User: A histidine on one strand of my target hydrogen-bonds to the backbone of a nanobody's CDR3 loop. The target is a HigB family toxin of a type II toxin-antitoxin system, from unclassified Caldilineaceae.

Target: MDLINEPIIDRAKRKHADARDWLTNWCHEVRSSSWENPDAVRNLFPRASILPDNRVVFRVKGNRYRLIVHIDYRKGIVVAVFFGTHAEYDEFNAREA

Starting nanobody: QVQLVESGGGLVQAGGSLRLSCAASGFTIDGKFMAWYRQAPGKEREWVAAIADDGITTKYADSVKGRFTISRDNAKNTVYLQMNSLKPEDTAVYYCYVARLRQYWGQGTQVTVSA

Modelled complex:
Amino acid sequence: MDLINEPIIDRAKRKHADARDWLTNWCHEVRSSSWENPDAVRNLFPRASILPDNRVVFRVKGNRYRLIVHIDYRKGIVVAVFFGTHAEYDEFNAREA
Amino acid sequence: QVQLVESGGGLVQAGGSLRLSCAASGFTIDGKFMAWYRQAPGKEREWVAAIADDGITTKYADSVKGRFTISRDNAKNTVYLQMNSLKPEDTAVYYCYVARLRQYWGQGTQVTVSA
């Protein structure tokens, strides 16, 4: 997959040291994978939420953080759009309704 | 609410230049990931250029590297695509894109490059 908007991941690694190794591995898995459908994502990340409009929410460090992406499975593109704590994610969801 | 309106498309000869604009309303583009996509007749929509939420980091598809430049003007709430050295293969409808919790697309602007 081609990972786009990587600066959001880089900032997350700097701000949240405990998520750094997970995010590094996640970026590696994204770049080395060819996800053709949502099942391919769940095979690697069983706790990922697959939502409408090609939105996927990854759980980071148990329930501590959320990573939101949009995936174009046909073109092999992953756009990173949000990283934050569980509380920041709830606020982001409410604001974006 | 959220709207993206592209402009600046048209007919141009090969080797020419165009500048596309994407005027955003209902949100501020500052701190948002934005991109340009295109769809040629009979083809699937493809990613062309992106500007990260930092407004500085850019990325381009290989087919347009060195010819196209994405930029933004936060004061005008507008994203641009400068297209130079245009080729017939660049003929497509060009779409502005923003990704937040949801994905939003503009209506598109036609670019036609004649041989």
């Amino acid at each position: 997959m081609d990972l786009i908007n990587e600066p959001i991941i880089d900032r997350a690694k700097r701000k949240h040291a405990d998520a750094r190794d997970w995010l590094t591995n996640w970026c590696h898995e994204v770049r080395s994978s060819s996800w053709e459908n949502p099942d391919a994502v769940r095979n690697l990340f069983p706790r990922a939420s697959i939502l409408p409009d090609n939105r996927v929410v990854f759980r980071v460090k148990g329930n501590r953080y959320r990573l939101i992406v949009h995936i174009d499975y046909r073109k092999g593109i992953v756009v990173a759009v949000f990283f934050g704590t569980h509380a920041e994610y709830d606020e982001f969801n409410a604001r974006e309704a | 609410q959220v709207q993206l309106v592209e402009s600046g498309g048209g007919l141009v000869q090969a080797g020419g230049s165009l500048r596309l604009s994407c005027a955003a309303s209902g949100f501020t583009i500052d701190g948002k990931f934005m991109a340009w996509y295109r769809q040629a007749p009979g083809k699937e929509r493809e990613w062309v250029a992106a500007i990260a939420d930092d407004g500085i980091t850019t990325k381009y598809a290989d087919s347009v590297k060195g010819r196209f430049t994405i930029s933004r003007d936060n004061a005008k709430n507008t994203v641009y695509l400068q297209m130079n050295s245009l080729k017939p293969e660049d003929t497509a409808v060009y779409y502005c894109y923003v990704a937040r919790l949801r994905q939003y697309w503009g209506q598109g602007t036609q670019v036609t490059v004649s041989a």

Advisor: That is target His70, numbering each chain sequentially rather than by an antibody scheme. All structures and binding effects here are predictions, not experimental findings. Each step edits the reference, the best design so far.

User: The first step is binder Phe33 to Tyr, in CDR1. The phenylalanine lies against target Ile4, Asn5 and Val79.

Advisor: Predicted affinity is essentially unchanged, so the reference stays. Tyrosine touches the same residues, and its hydroxyl seems to add nothing.

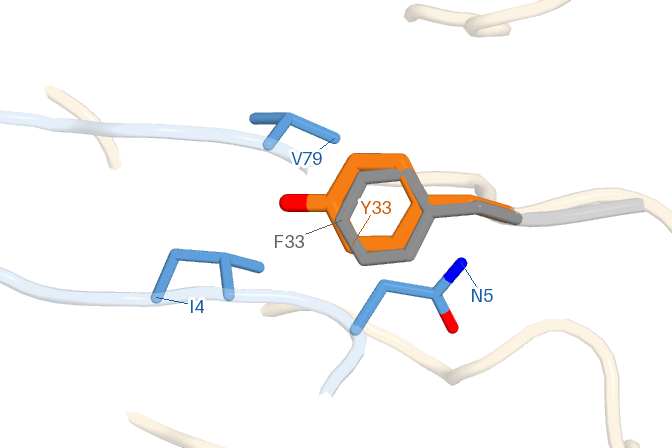
Phe33 to Tyr near target Ile4, Asn5 and Val79, with the old side chain gray, the new orange and the target blue. These views use one predicted model apiece and draw its polar contacts as dashes; only those that persist from model to model count as bonds in the text.

User: What about Phe33 to Val, against that same patch?

Advisor: Predicted affinity rises sharply, and this becomes the reference. Valine keeps Asn5 and Val79, while binder Ala50 reaches target Ile4, Trp47 reaches Ile77 and Ala52 reaches Asn5. Removing the ring probably lets the surfaces settle closer, although binder Lys59 loses its salt bridge to target Asp2.

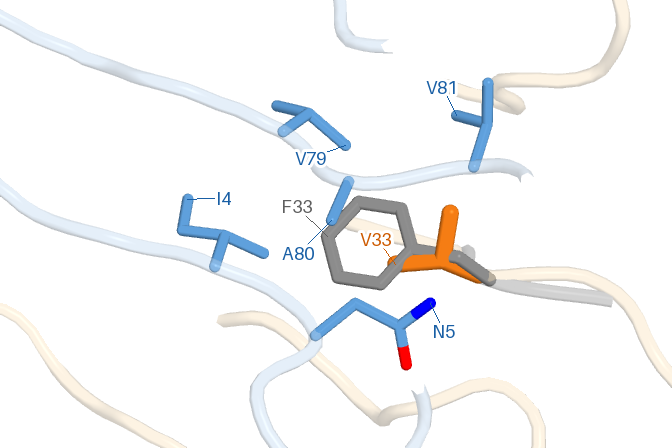
Phe33 to Val near target Ile4, Asn5 and Val79.

User: Binder Ala52, in CDR2, now touches target Asn5 and Pro7. How does Ala52 to Leu fare?

Advisor: It scores far below the reference. Leucine keeps both contacts, but binder Asp54 and Thr57 lose Pro7, and Ala50 loses Ile4. The bulk may prop the loop away.

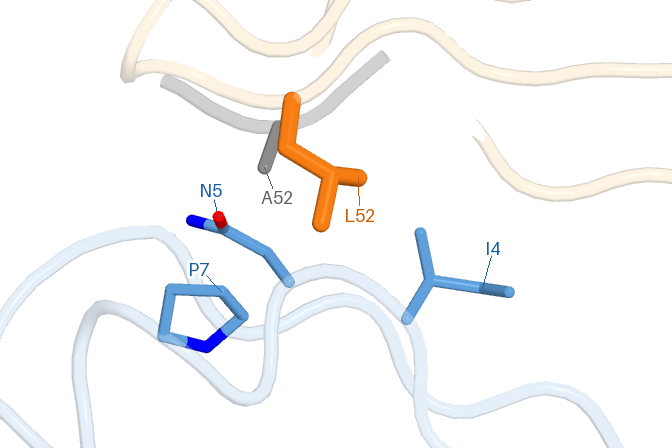
Ala52 to Leu near target Ile4, Asn5 and Pro7.

User: And Ala52 to Thr, beside the same pair?

Advisor: That is much inferior by the score. Threonine touches both, but binder Thr57 comes off Pro7. Even a small branch seems to crowd this spot.

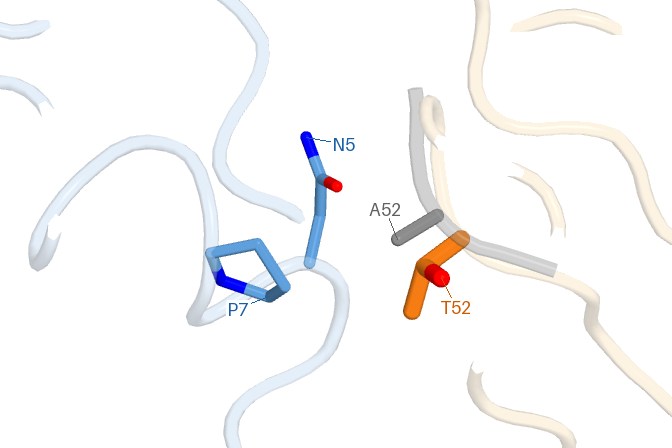
Ala52 to Thr near target Asn5 and Pro7.

User: What does Ala52 to Asn do there?

Advisor: Predicted affinity falls steeply. Asparagine adds a hydrogen bond to the target's Asn5 backbone, while binder Asp54 loses Pro7. The bond apparently cannot pay for the extra size.

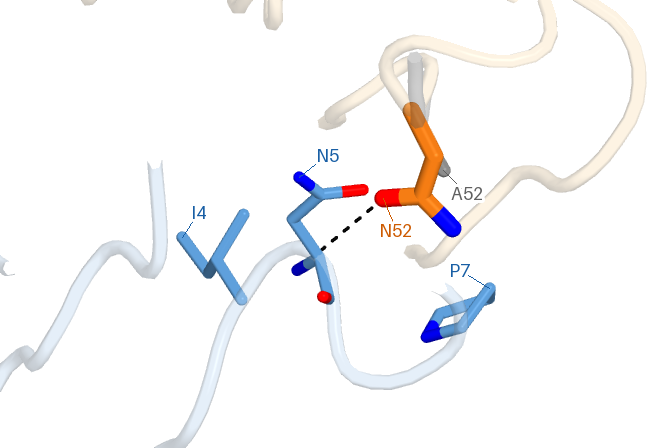
Ala52 to Asn near target Ile4, Asn5 and Pro7.

User: In CDR3, take binder Leu101 to Ile. Leucine rests on target Arg55, Phe92 and Glu96, and its backbone bonds to Arg55 and His70.

Advisor: The variant scores below the reference. Isoleucine keeps all of that and adds target Asn93, so the contacts leave the drop unexplained.

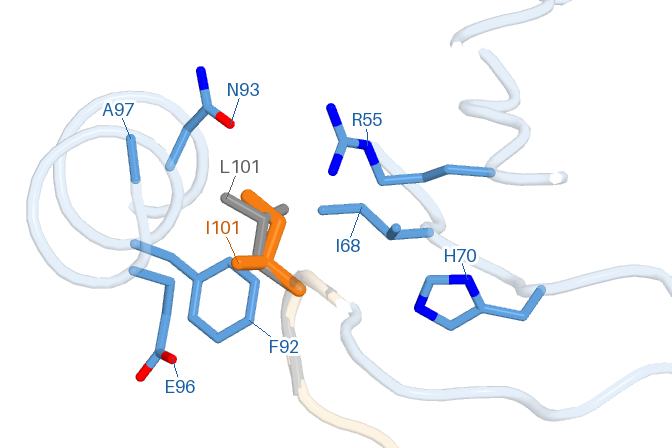
Leu101 to Ile near target Arg55, His70, Phe92 and Glu96.

User: Next is binder Arg102 to Trp. The arginine only grazes target Asp53, Arg55 and His70.

Advisor: Predicted affinity rises, and the edit joins Val33 in the reference. Tryptophan lies against target Asp53, as binder Gln103 now does, and binder Tyr97 meets target Val79. A broad ring probably covers this edge better, and removing a positive charge near Arg55 may help.

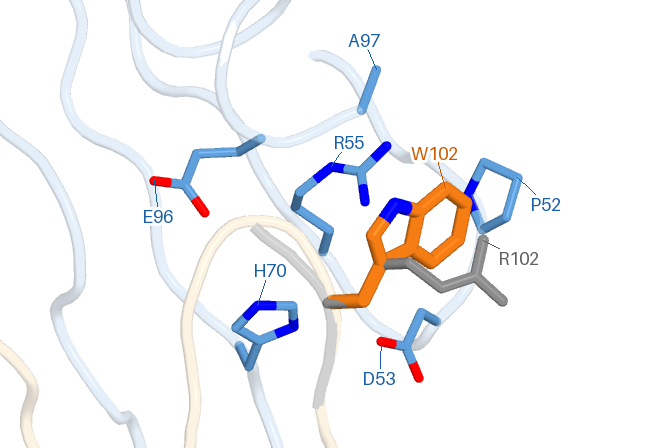
Arg102 to Trp near target Asp53, Arg55 and His70.

User: How about binder Arg100 to Asn? Arginine forms a salt bridge with target Glu96 and a backbone bond to His70, though it sits near the positive Arg95.

Advisor: By the score, it is greatly inferior. Asparagine keeps the backbone bond, touches Phe92 and hydrogen-bonds to Glu96, but the salt bridge goes, and binder Trp102 and Gln103 lose contacts with target Asp53. Arginine probably helps position the whole loop.

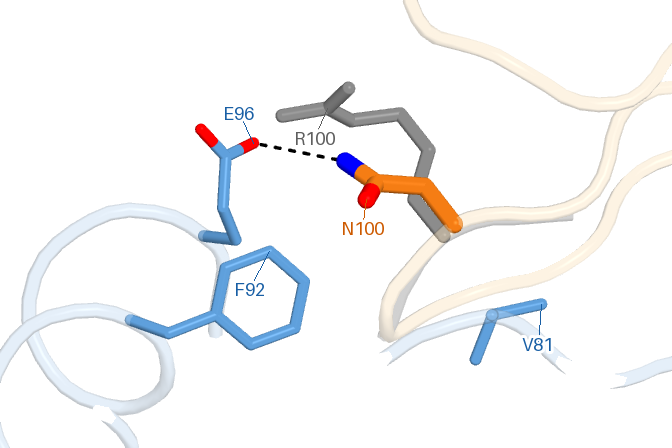
Arg100 to Asn near target Val81, Phe92 and Glu96.

User: Binder Lys59, in CDR2, hydrogen-bonds to the backbone of target Leu3. What follows from Lys59 to Trp?

Advisor: Predicted affinity falls a long way, and no reliable binding arrangement emerges. A bulky ring may be unable to replace the slender lysine's bond.

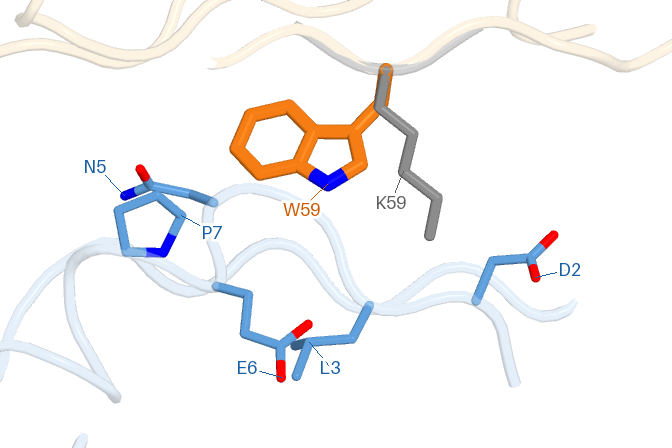
Lys59 to Trp, overlaid on the reference pose, near target Asp2 and Leu3.

User: And Lys59 to Ile, at that Leu3 contact?

Advisor: It scores far below the reference. The nanobody docks differently, with isoleucine against target Ile77 and Val79. This side chain cannot donate a hydrogen bond, which may loosen the original arrangement.

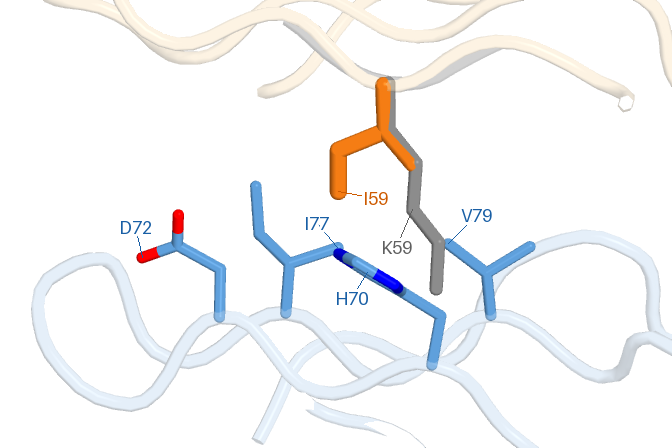
Lys59 to Ile near target Ile77 and Val79, with the old binder overlaid on the new pose.

User: Consider binder Asp54 to Tyr. This CDR2 aspartate leans on target Pro7.

Advisor: The result is a large fall in predicted affinity. Tyrosine leaves Pro7 and merely brushes target Arg11, while binder Tyr97 loses Val79. The ring seems to find no surface to rest on.

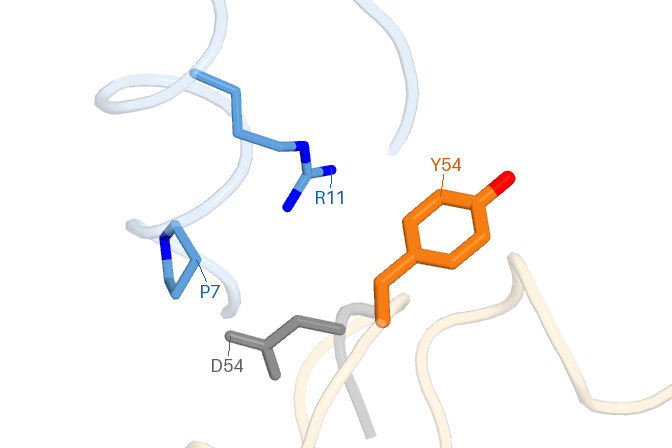
Asp54 to Tyr near target Pro7 and Arg11.

User: What about binder Ala52 to Asp, where alanine meets target Asn5 and Pro7?

Advisor: It is far inferior by the score. Aspartate keeps both contacts and bonds to the Asn5 backbone, while binder Tyr97 loses Val79. With nonpolar, polar and charged replacements all losing, size is the likely problem.

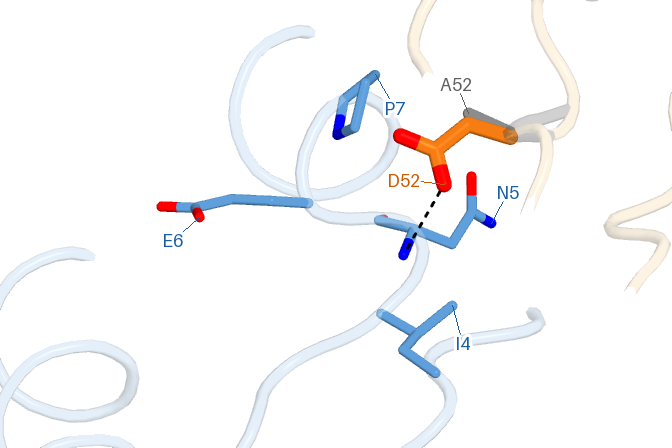
Ala52 to Asp near target Asn5 and Pro7.

User: Take binder Arg100 to Gly, removing the side chain that pairs with target Glu96.

Advisor: Predicted affinity falls heavily. The nanobody shifts to another pose, with the glycine backbone bonding to target Glu29. Losing the salt bridge and adding flexibility may both unsettle CDR3.

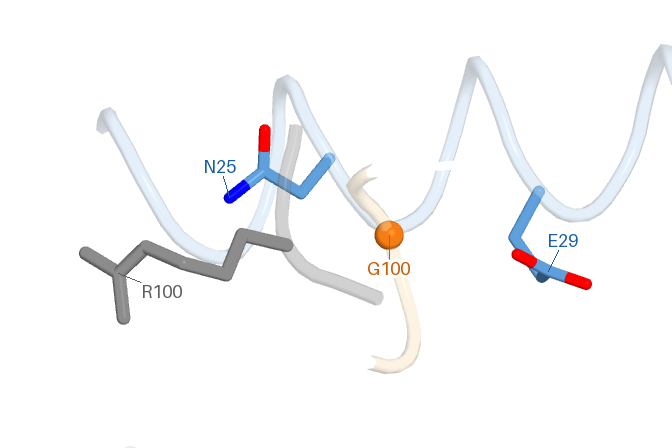
Arg100 to Gly near target Asn25 and Glu29, with the old binder overlaid on the new pose.

User: Now binder Asp53 to Arg, in CDR2. Aspartate forms a salt bridge with target Arg11, touches Asn5 and bonds to it through its own backbone.

Advisor: This scores far below the reference, with no dependable placement on the target. An arginine facing Arg11 would presumably turn attraction into repulsion.

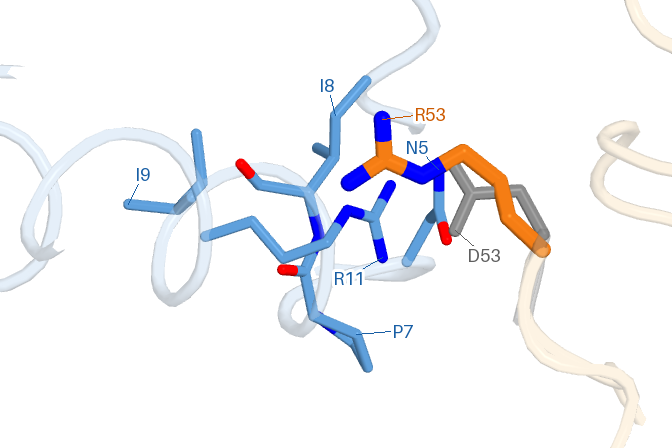
Asp53 to Arg, overlaid on the reference pose, near target Asn5 and Arg11.

User: How does binder Lys59 to Tyr do, where lysine bonds to the target's Leu3 backbone?

Advisor: Predicted affinity falls sharply. In a changed pose, tyrosine hydrogen-bonds to target Asp72 and touches Ile77 and Val79. As with the other replacements, losing lysine's bond to Leu3 may be the cost.

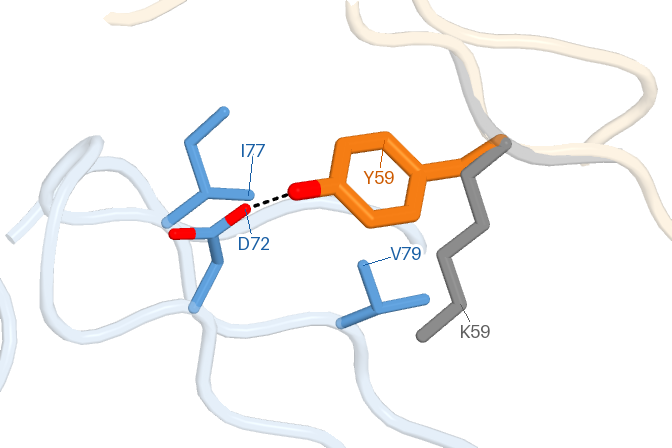
Lys59 to Tyr near target Asp72, Ile77 and Val79, with the old binder overlaid on the new pose.

User: And binder Gln103 to Lys, in CDR3? Glutamine hydrogen-bonds with target Asp53 and lies against it and His70.

Advisor: It is much inferior by the score, and its docking is uncertain. Despite the nearby acid, this spot may need an amide, which can both donate and accept hydrogen bonds.

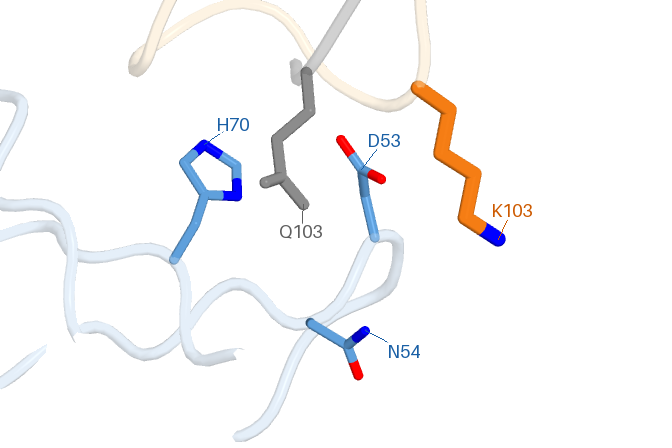
Gln103 to Lys, overlaid on the reference pose, near target Asp53, Asn54 and His70.

User: What about binder Trp102 to Leu? Tryptophan rests on target Asp53.

Advisor: Leucine scores below the reference. It still touches Asp53, so the contacts reveal little, though it may cover less surface than the ring.

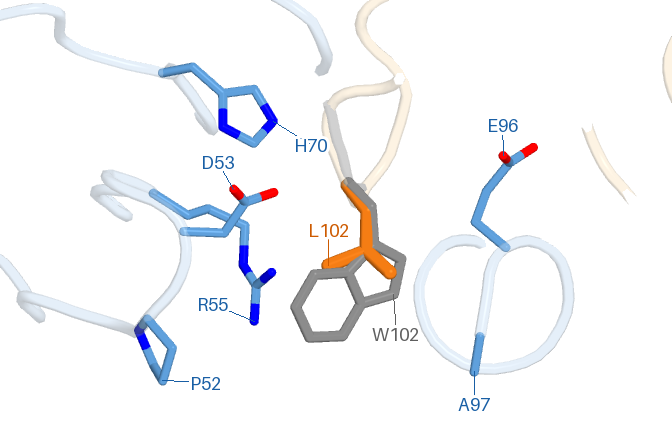
Trp102 to Leu near target Asp53, Arg55 and His70.

User: And binder Arg100 to Lys, at the salt bridge with target Glu96?

Advisor: Predicted affinity falls greatly, and no trustworthy pose appears. Charge alone seems insufficient, so arginine's reach and flat, multiply bonding tip probably matter.

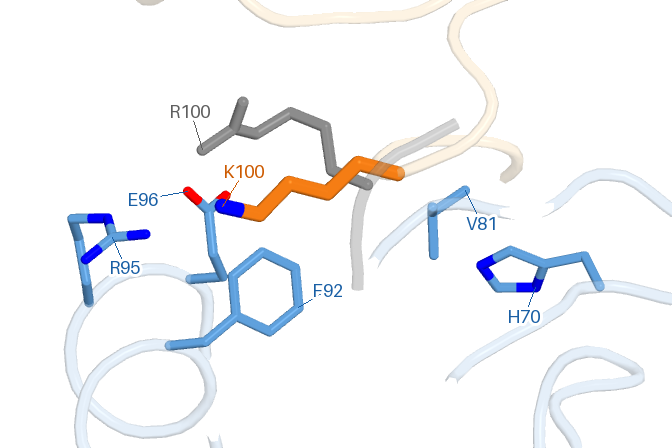
Arg100 to Lys, overlaid on the reference pose, near target His70, Arg95 and Glu96.

User: Which design is best overall, and what does this target want?

Advisor: The best carries Phe33 to Val and Arg102 to Trp. It scores far above the start, with a confidently predicted interface.

Final nanobody: QVQLVESGGGLVQAGGSLRLSCAASGFTIDGKVMAWYRQAPGKEREWVAAIADDGITTKYADSVKGRFTISRDNAKNTVYLQMNSLKPEDTAVYYCYVARLWQYWGQGTQVTVSA

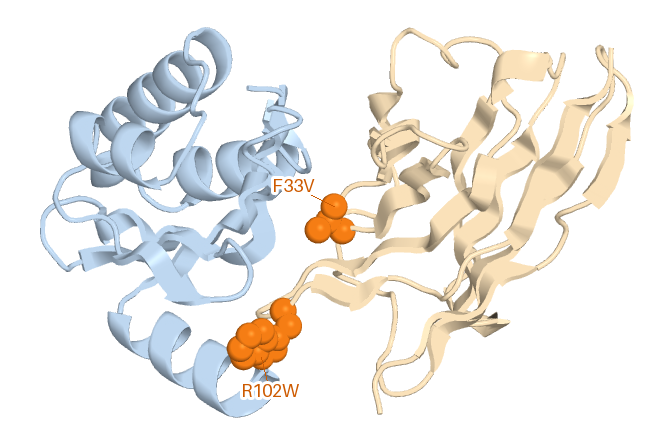
The final complex, with the target pale blue, the binder pale orange and the changed side chains as orange spheres.

Around target Ile4, Asn5, Pro7 and Val79, the predictions favor compact binder side chains: valine at 33 and alanine at 52. They also favor keeping binder Asp53 opposite target Arg11, Asp54 against Pro7, and Lys59 bonded to the Leu3 backbone.

Around target His70, they favor binder Arg100 paired with Glu96, Leu101 against Arg55 and Phe92, and Trp102 and Gln103 beside target Asp53. Binder Trp47 on target Ile4 and Ile77, and Glu44 paired with target Arg74, also contribute contacts but are untested.

The predictions argue against enlarging binder position 52, reversing the charge at 53, or putting hydrophobic or aromatic residues at 59. Even similar-looking swaps at 100 and 101 lower predicted affinity.